# Interface edits in a nanobody designed against PqqD

The binder covered a mixed helical and loop surface of coenzyme PQQ synthesis protein D (PqqD) from Clostridia, where exposed backbone lay beside hydrophobic and charged side chains. All structures and binding outcomes described here were computed rather than measured.

Target sequence: MKYTILPGIVRTEVCGETMLVACGSARGKAPYARMLNETAAFLWKQLELGRDEAAIIAALTEEYGIDEQTARAAYSSFAQKLKESGYLLEE

Starting binder, a 118-residue nanobody: QVQLVEYGGGSVQAGGYLRLSCVASGSSISLYGVGWYRQAPGKERELVASISSRGYTKYADSVKGRFTISRDNAKNTVYLQMNSLKPEDTAVYYCAARDFGGPDYDYWGQGTQVTVSS

Here is the predicted structure of the unmutated complex.
């Protein structure tokens, strides 16, 4: 599975918290602002860097000291939720 | 996805101490922020302490200086050390994990009773 960020999504920090906001026409697909916890913010930054699934899984295992299977499950859950709320496109 | 079970509740006299454990299965607790909540009879559930995935902690004013939250990712466990217990700390204590990627729900344990007698 490959995911890309919907064009028009801005990541910003509000009071030390990470938030996603859709701008312009992107609001039609992602109408609600979304707060990201620390793990979700980490994953979002990997997508901003254009990393593919294998690279993101490797980054999770290194950052959190978890095995590949756990990292794959975490990324899959994150990606599905963000796709359902309109922030990611599946190719 | 992640399942949580609380351990370590019980009865203790005022001034005593207890340590609660929140043991995770099905996923790694290292990915999650975790909070301890409590609910006394006739009261609303309230946050007692939280610890982020990166280790930042917050405490309710009523427990600050007496309770310490910590995590041991190798044991897939989050602890709440409760010192200088008071009768008003009597409640069911729950651990909860905040899902990442969405704001709408938390994973919850079934709770453990803490009773502090004077």
């Amino acid at each position: 599975m490959k995911y890309t960020i919907l064009p028009g999504i801005v990541r910003t920090e509000v009071c030390g918290e990470t938030m996603l906001v859709a701008c312009g026409s992107a609001r039609g697909k992602a109408p609600y602002a979304r707060m990201l916890n620390e793990t979700a913010a980490f994953l979002w930054k990997q997508l901003e860097l254009g990393r593919d699934e294998a690279a993101i899984i490797a980054a999770l295992t290194e950052e959190y000291g978890i095995d590949e299977q756990t990292a794959r499950a975490a990324y899959s859950s994150f990606a599905q939720k963000l796709k359902e709320s309109g922030y990611l496109l599946e190719e | 996805q992640v399942q949580l079970v609380e351990y370590g509740g019980g009865s203790v006299q005022a001034g005593g101490y207890l340590r609660l454990s929140c043991v995770a299965s099905g996923s790694s607790i290292s990915l999650y922020g975790v909070g301890w909540y409590r609910q006394a009879p006739g009261k609303e559930r309230e946050l007692v302490a939280s610890i982020s995935s990166r280790g930042y902690t917050k405490y309710a004013d009523s427990v600050k200086g007496r309770f310490t939250i910590s995590r041991d990712n190798a044991k897939n466990t989050v602890y709440l050390q409760m010192n200088s217990l008071k009768p008003e700390d009597t409640a069911v204590y729950y651990c909860a994990a905040r899902d990442f990627g969405g704001p709408d729900y938390d994973y919850w344990g079934q709770g453990t009773q803490v009773t502090v007698s004077s």

Numbering is sequential along each chain and follows no antibody scheme. In the starting model, the binder's CDR1 lay against target Thr39, Tyr64 and Ile66, CDR2 gathered around target Glu38, and CDR3 reached target Arg34, Asn37, Ala74 and Lys81. Each candidate was built from and compared with the reference, the best design up to that point.

## L31R

With L31R, predicted association with the target deteriorated sharply. CDR1 Leu31 had rested against target Tyr64 and Ile66 and made a backbone hydrogen bond to Thr39. The candidate could not be placed reliably, possibly because this hydrophobic patch accommodated a long, charged side chain poorly.

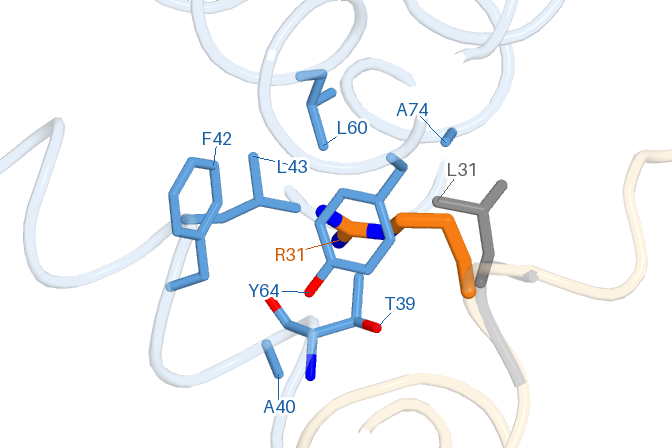
L31R is overlaid on the earlier pose near target Thr39, Tyr64 and Ala74, with the old side chain gray, the new one orange and target residues blue. In every panel, a dashed line is a polar contact in that particular model; the discussion ignores those that don't recur across predictions.

## S30Y

When the binder took on S30Y, its expected engagement was severely impaired. CDR1 Ser30 had only grazed target Tyr64 and Ile66, and no dependable pose emerged with tyrosine. The ring may have been too bulky there.

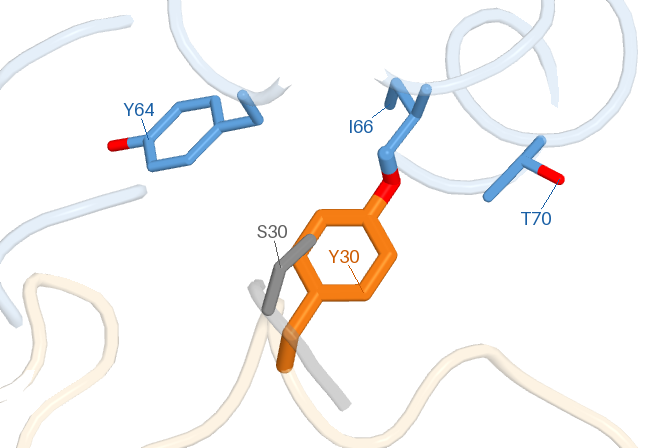
S30Y is shown with target Tyr64, Ile66 and Thr70.

## F100N

The modeled complex suggested that F100N greatly loosened binding. CDR3 Phe100 had lain against target Thr39 and Ala74, whereas the candidate's placement was uncertain. A small polar amide probably could not replace the ring's nonpolar surface.

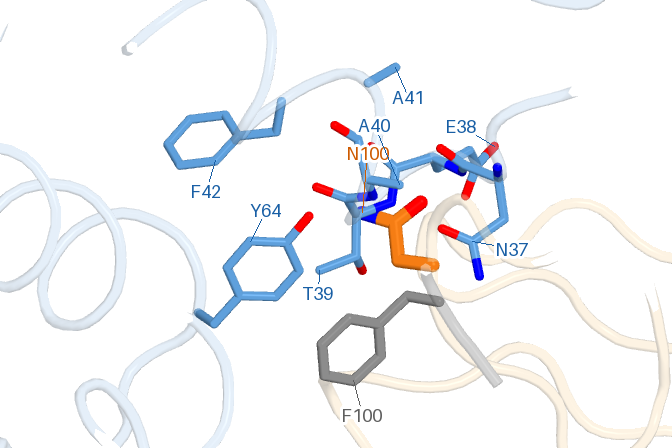
F100N is overlaid on the earlier pose near target Asn37, Thr39 and Ala40.

## S27K

Following S27K, the complex showed much poorer predicted binding and no well-defined arrangement. CDR1 Ser27 had merely brushed target Thr70, so its contacts did not explain the loss.

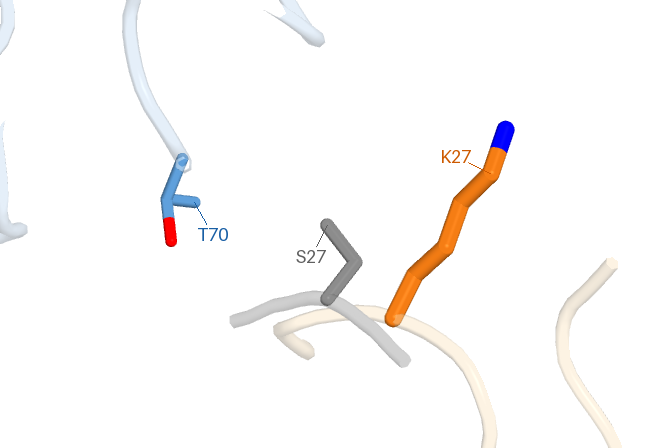
S27K is shown with target Thr70.

## R54F + D99T

The computed outcome of R54F + D99T was strongly negative for binding, and the pose was unresolved. CDR2 Arg54 had contacted target Glu38 and formed a salt bridge with Glu63, while CDR3 Asp99 had paired with target Lys81. Removing both charges plausibly mattered, but their contributions could not be separated.

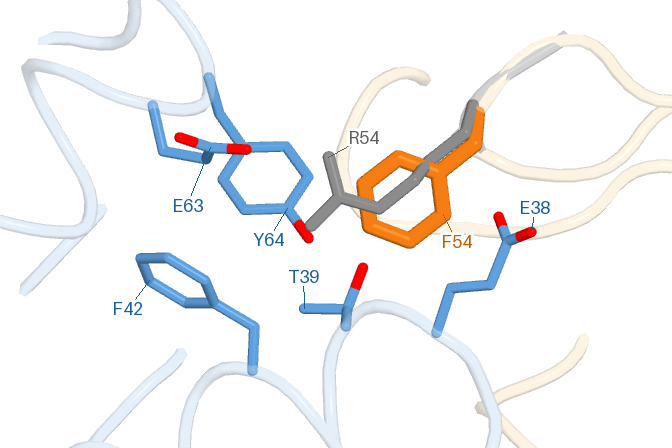
R54F is overlaid on the earlier pose near target Glu38, Glu63 and Tyr64.

## P103S

The P103S candidate kept about the predicted binding strength of the reference. CDR3 Pro103 had no consistent partner, whereas serine contacted target Met35, and binder Arg98 gained a backbone hydrogen bond to target Asn37. These additions brought no clear benefit, and the starting design remained the reference.

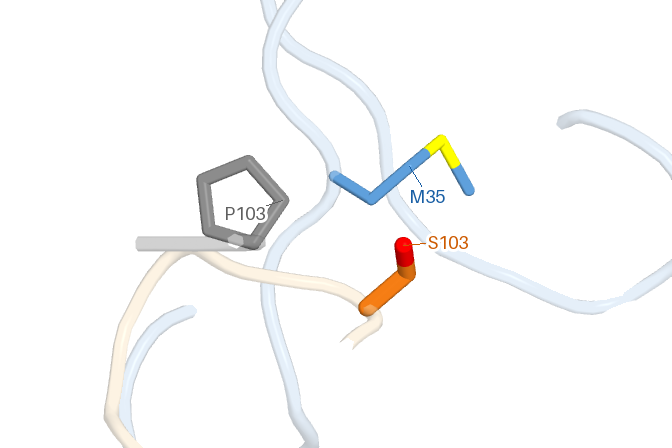
P103S is shown with target Met35, with the old binder overlaid on the new pose.

## S27I + L31F

With S27I + L31F, modeled association fell steeply. CDR1 Ser27 had been marginal to target Thr70, and Leu31 had fitted against target Tyr64 and Ile66. The candidate lacked a trustworthy pose. Both edits added hydrophobic bulk, and either could have crowded the loop.

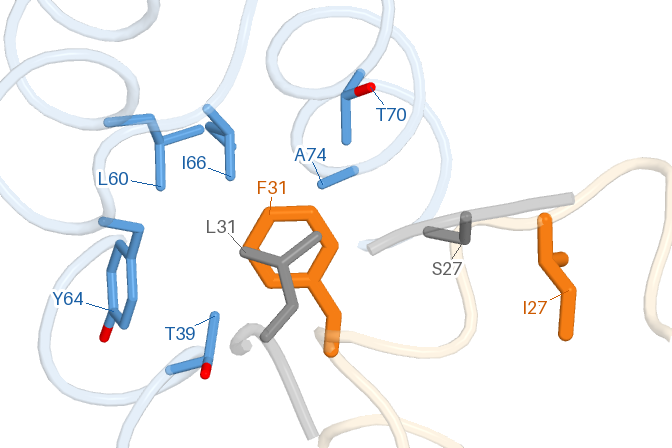
L31F and S27I are shown with target Thr39, Tyr64, Ile66 and Thr70.

## S28R + R54T

Once the binder carried S28R + R54T, predicted engagement was badly impaired, with no reliable placement. CDR1 Ser28 had skimmed target Ile66 and Thr70, where arginine may have been too large. Threonine also lacked the reach and charge of Arg54 toward target Glu63, so either edit could have been responsible.

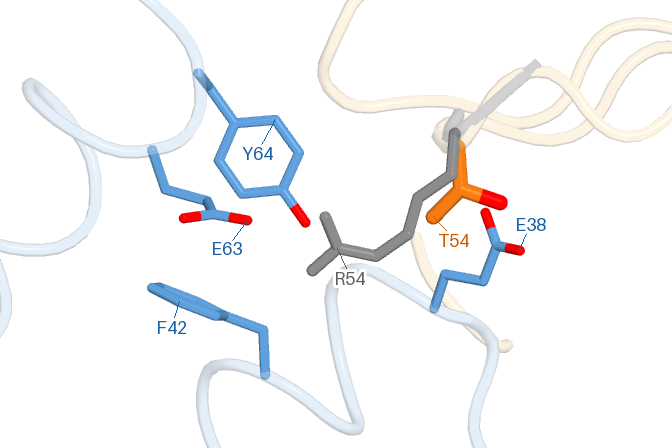
R54T is overlaid on the earlier pose near target Glu38, Glu63 and Tyr64.

## Y56L

The model suggested that Y56L left binding essentially unchanged. CDR2 Tyr56 had been at the fringe of target Glu38, and leucine made no persistent contact. The ring apparently contributed little, and the edit was not kept.

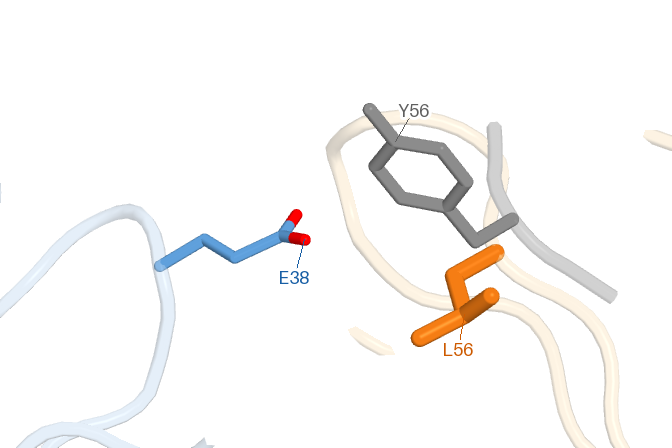
Y56L is shown with target Glu38.

## R98K + G101T

Following R98K + G101T, the complex showed improved predicted binding, and this candidate became the reference. In CDR3, Arg98 had lightly touched target Asn37, and Lys98 was similarly peripheral to Asn37 and Glu17. Gly101 had made a backbone hydrogen bond to target Arg34, whereas Thr101 nestled against Leu36 and Lys81's hydrophobic neighbor Leu82.

Binder Phe100 and Gly102 gained backbone-to-backbone hydrogen bonds with target Asn37 and Met35, respectively, while Asp99 lost its backbone bond to Asn37. Added packing and backbone pairing offered a plausible explanation, although neither edit was tested alone.

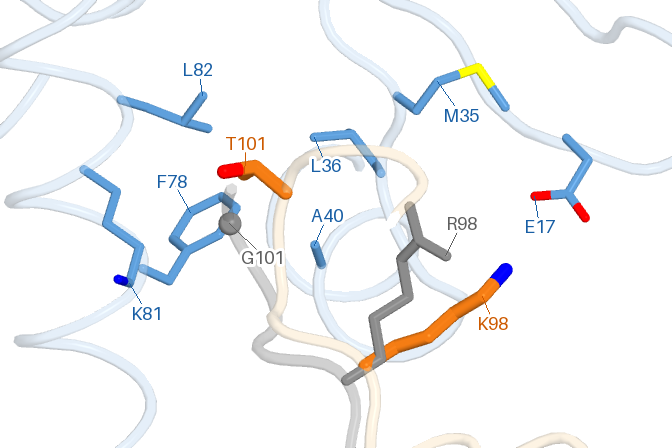
G101T and R98K are shown with target Glu17, Met35, Leu36 and Leu82.

## F100S

The computed effect of F100S on binding was strongly negative. Phe100 in the new reference lay against target Thr39, Ala74 and Phe78, and serine exchanged these for Ala40. Backbone pairing with target Asn37 survived, and binder Ser100 and Asp99 added backbone hydrogen bonds to it. These evidently did not compensate for the ring.

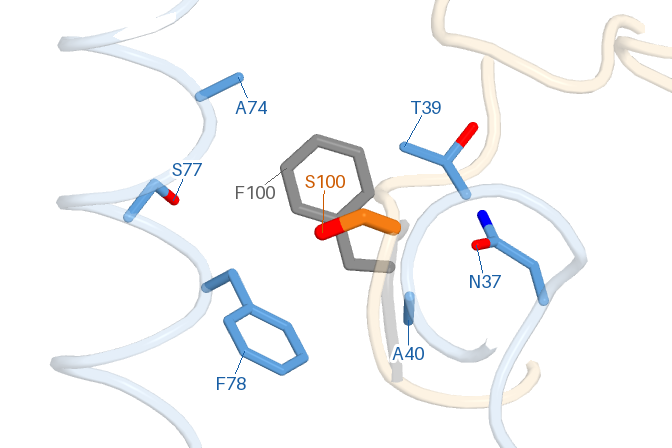
F100S is shown with target Asn37, Thr39, Ala40, Ala74 and Phe78.

## F100V

The F100V candidate lost predicted strength against the reference. Valine contacted target Thr39 and Ala40 but missed Ala74 and Phe78. Binder Thr101 shifted from target Leu82 to Phe78, and Gly102 lost its pairing with target Met35. Hydrophobicity without sufficient size appeared inadequate at position 100.

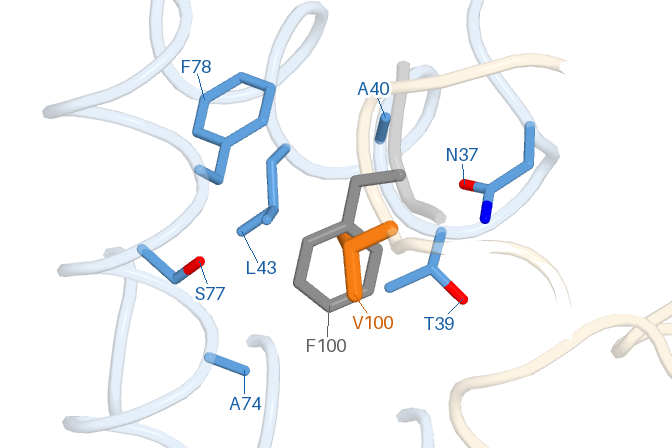
F100V is shown with target Thr39, Ala40, Ala74 and Phe78.

## S27N + R54K

With S27N + R54K, predicted association deteriorated markedly. Asn27, like serine, only glanced off target Thr70. Lys54 preserved arginine's contacts with target Glu38 and formed a salt bridge with Glu63, which the current reference lacked. The contacts did not account for the decline.

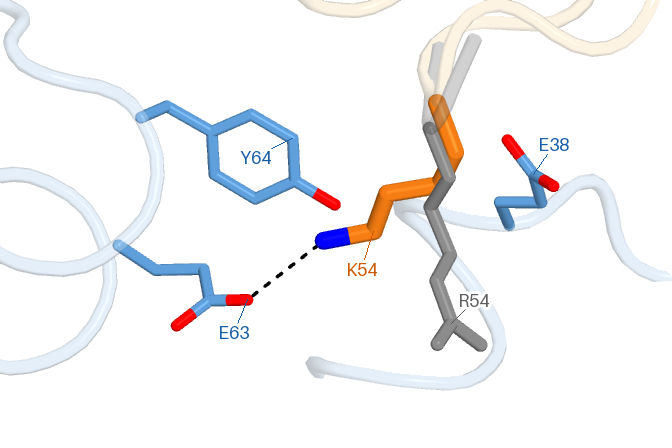
R54K is shown with target Glu38, Glu63 and Tyr64.

## Y56L

When the current reference took on Y56L, its expected engagement was preserved. Tyrosine and leucine both made only slight contact with target Glu38, again suggesting a peripheral position. Tyr56 was retained.

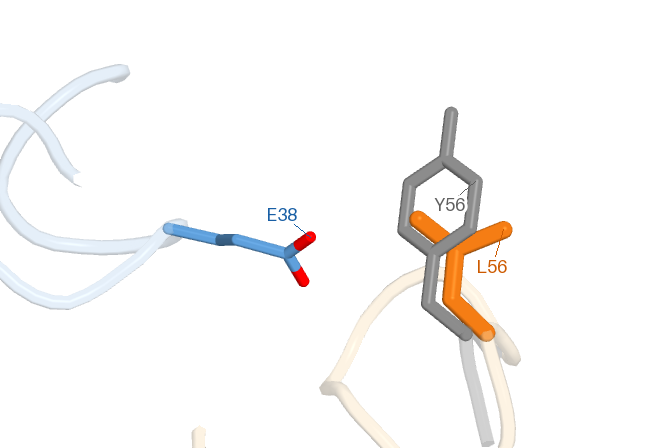
Y56L is shown beside target Glu38.

## F100T

The modeled complex indicated that F100T loosened binding. Threonine kept the backbone pairing with target Asn37 and contacted Thr39 and Ala40, but gave up Ala74 and Phe78. Binder Thr101 picked up target Phe78, apparently without making up for the missing ring.

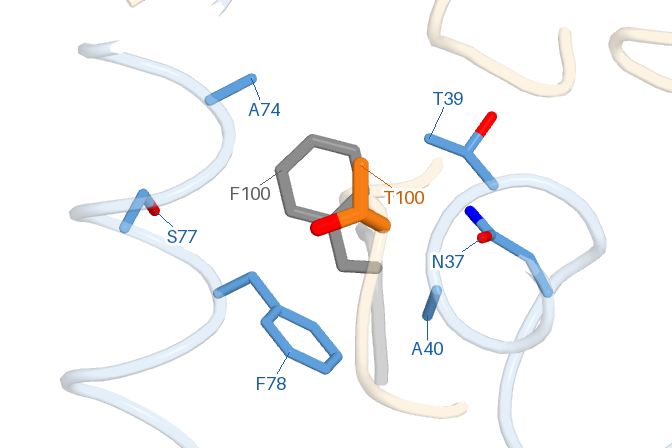
F100T is shown with target Asn37, Thr39, Ala74 and Phe78.

## Y56S + D99F

Following Y56S + D99F, computed binding was heavily impaired. Ser56 lost tyrosine's faint contact with target Glu38. Phe99 gave up the salt bridge to target Lys81 and took over binder Phe100's contacts with target Asn37 and Thr39, while Phe100 moved toward Leu36 and Lys81. Binder Ser53 also lost a backbone hydrogen bond to target Glu38. The lost charge and shifted loop were plausible causes, though D99F was not isolated.

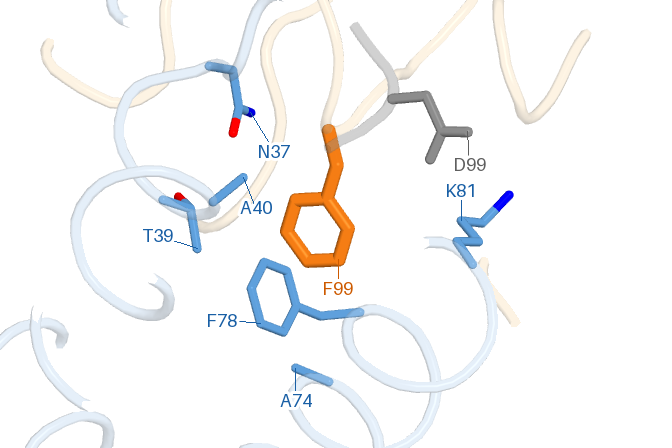
D99F is shown with target Asn37, Thr39, Phe78 and Lys81.

## T101V

The computed outcome of T101V was positive for binding, and the candidate became the reference. Valine retained threonine's contacts with target Leu36 and Leu82 and added Arg34 and Lys81. Replacing a hydroxyl with a methyl group at nearly constant size probably suited a site lined by leucines and the aliphatic stems of basic residues.

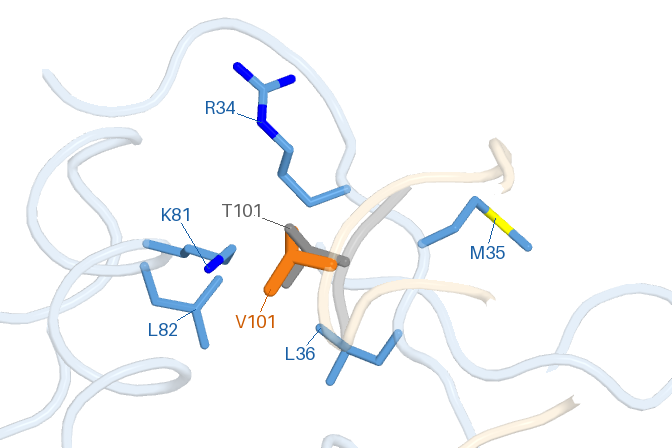
T101V is shown with target Arg34, Leu36, Lys81 and Leu82.

## S28D

The S28D candidate lost modeled binding strength relative to the reference. Ser28 had been in light contact with target Ile66 and Thr70, whereas aspartate pressed against Ile66. Binder Pro103 gained contact with target Met35, but placing a carboxylate beside a hydrophobic side chain may have cost more.

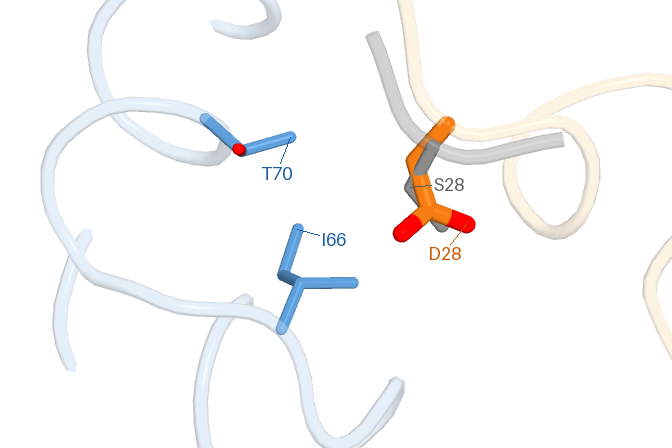
S28D is shown with target Ile66 and Thr70.

## R54K + D99Y

With R54K + D99Y, predicted association deteriorated. Lys54 kept arginine's contacts with target Glu38. Tyr99 stayed against target Lys81 and hydrogen-bonded to Ser77, but lacked aspartate's salt bridge and backbone bond to Asn37. Binder Phe100 also lost contact with target Ser77. The missing charge pair may have contributed, although an effect of R54K could not be excluded.

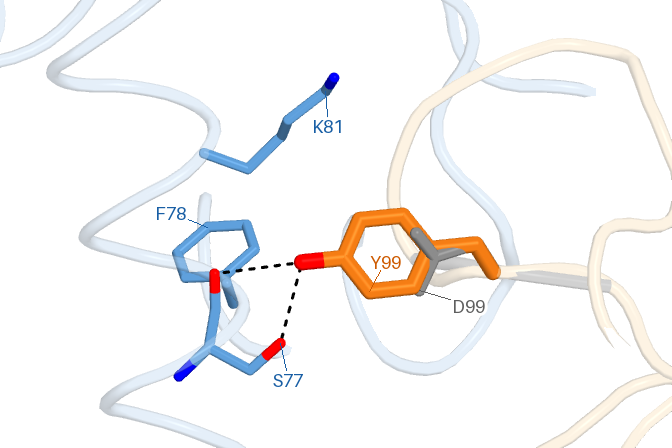
D99Y is shown with target Ser77, Phe78 and Lys81.

## Best design and target preferences

The best design was the T101V candidate, which differed from the start by R98K + G101V. Its predicted binding was far better than that of the start, and its interface was modeled with moderate confidence.

Final sequence: QVQLVEYGGGSVQAGGYLRLSCVASGSSISLYGVGWYRQAPGKERELVASISSRGYTKYADSVKGRFTISRDNAKNTVYLQMNSLKPEDTAVYYCAAKDFVGPDYDYWGQGTQVTVSS

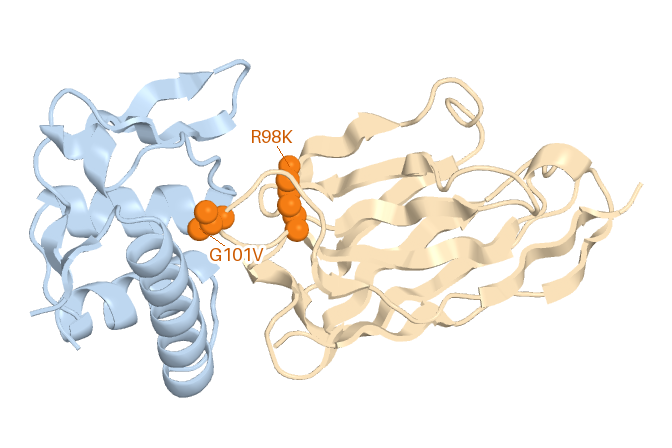
The whole final complex is shown with the target pale blue, the binder pale orange and side chains that differ from the start as orange spheres.

The predictions favored a hydrophobic CDR3 core: a large aromatic residue at binder position 100 against target Thr39, Ala74, Ser77 and Phe78, and a compact nonpolar residue at 101 against Leu36 and Leu82. Backbone pairing with target Met35 and Asn37 accompanied this packing. Every smaller replacement of Phe100 was predicted to weaken binding.

Around that core, the models favored keeping binder Leu31 against target Tyr64 and Ile66, Ser52, Ser53 and Arg54 hydrogen-bonded to target Glu38, and Asp99 paired with target Lys81. Evidence for Arg54 and Asp99 came only from combined edits, and the two serines were never varied. Binder positions 56 and 103 tolerated leucine and serine, respectively. The predictions disfavored charge at position 31 and the larger or charged replacements tried at CDR1 serines 27, 28 and 30, even though those serines made little contact.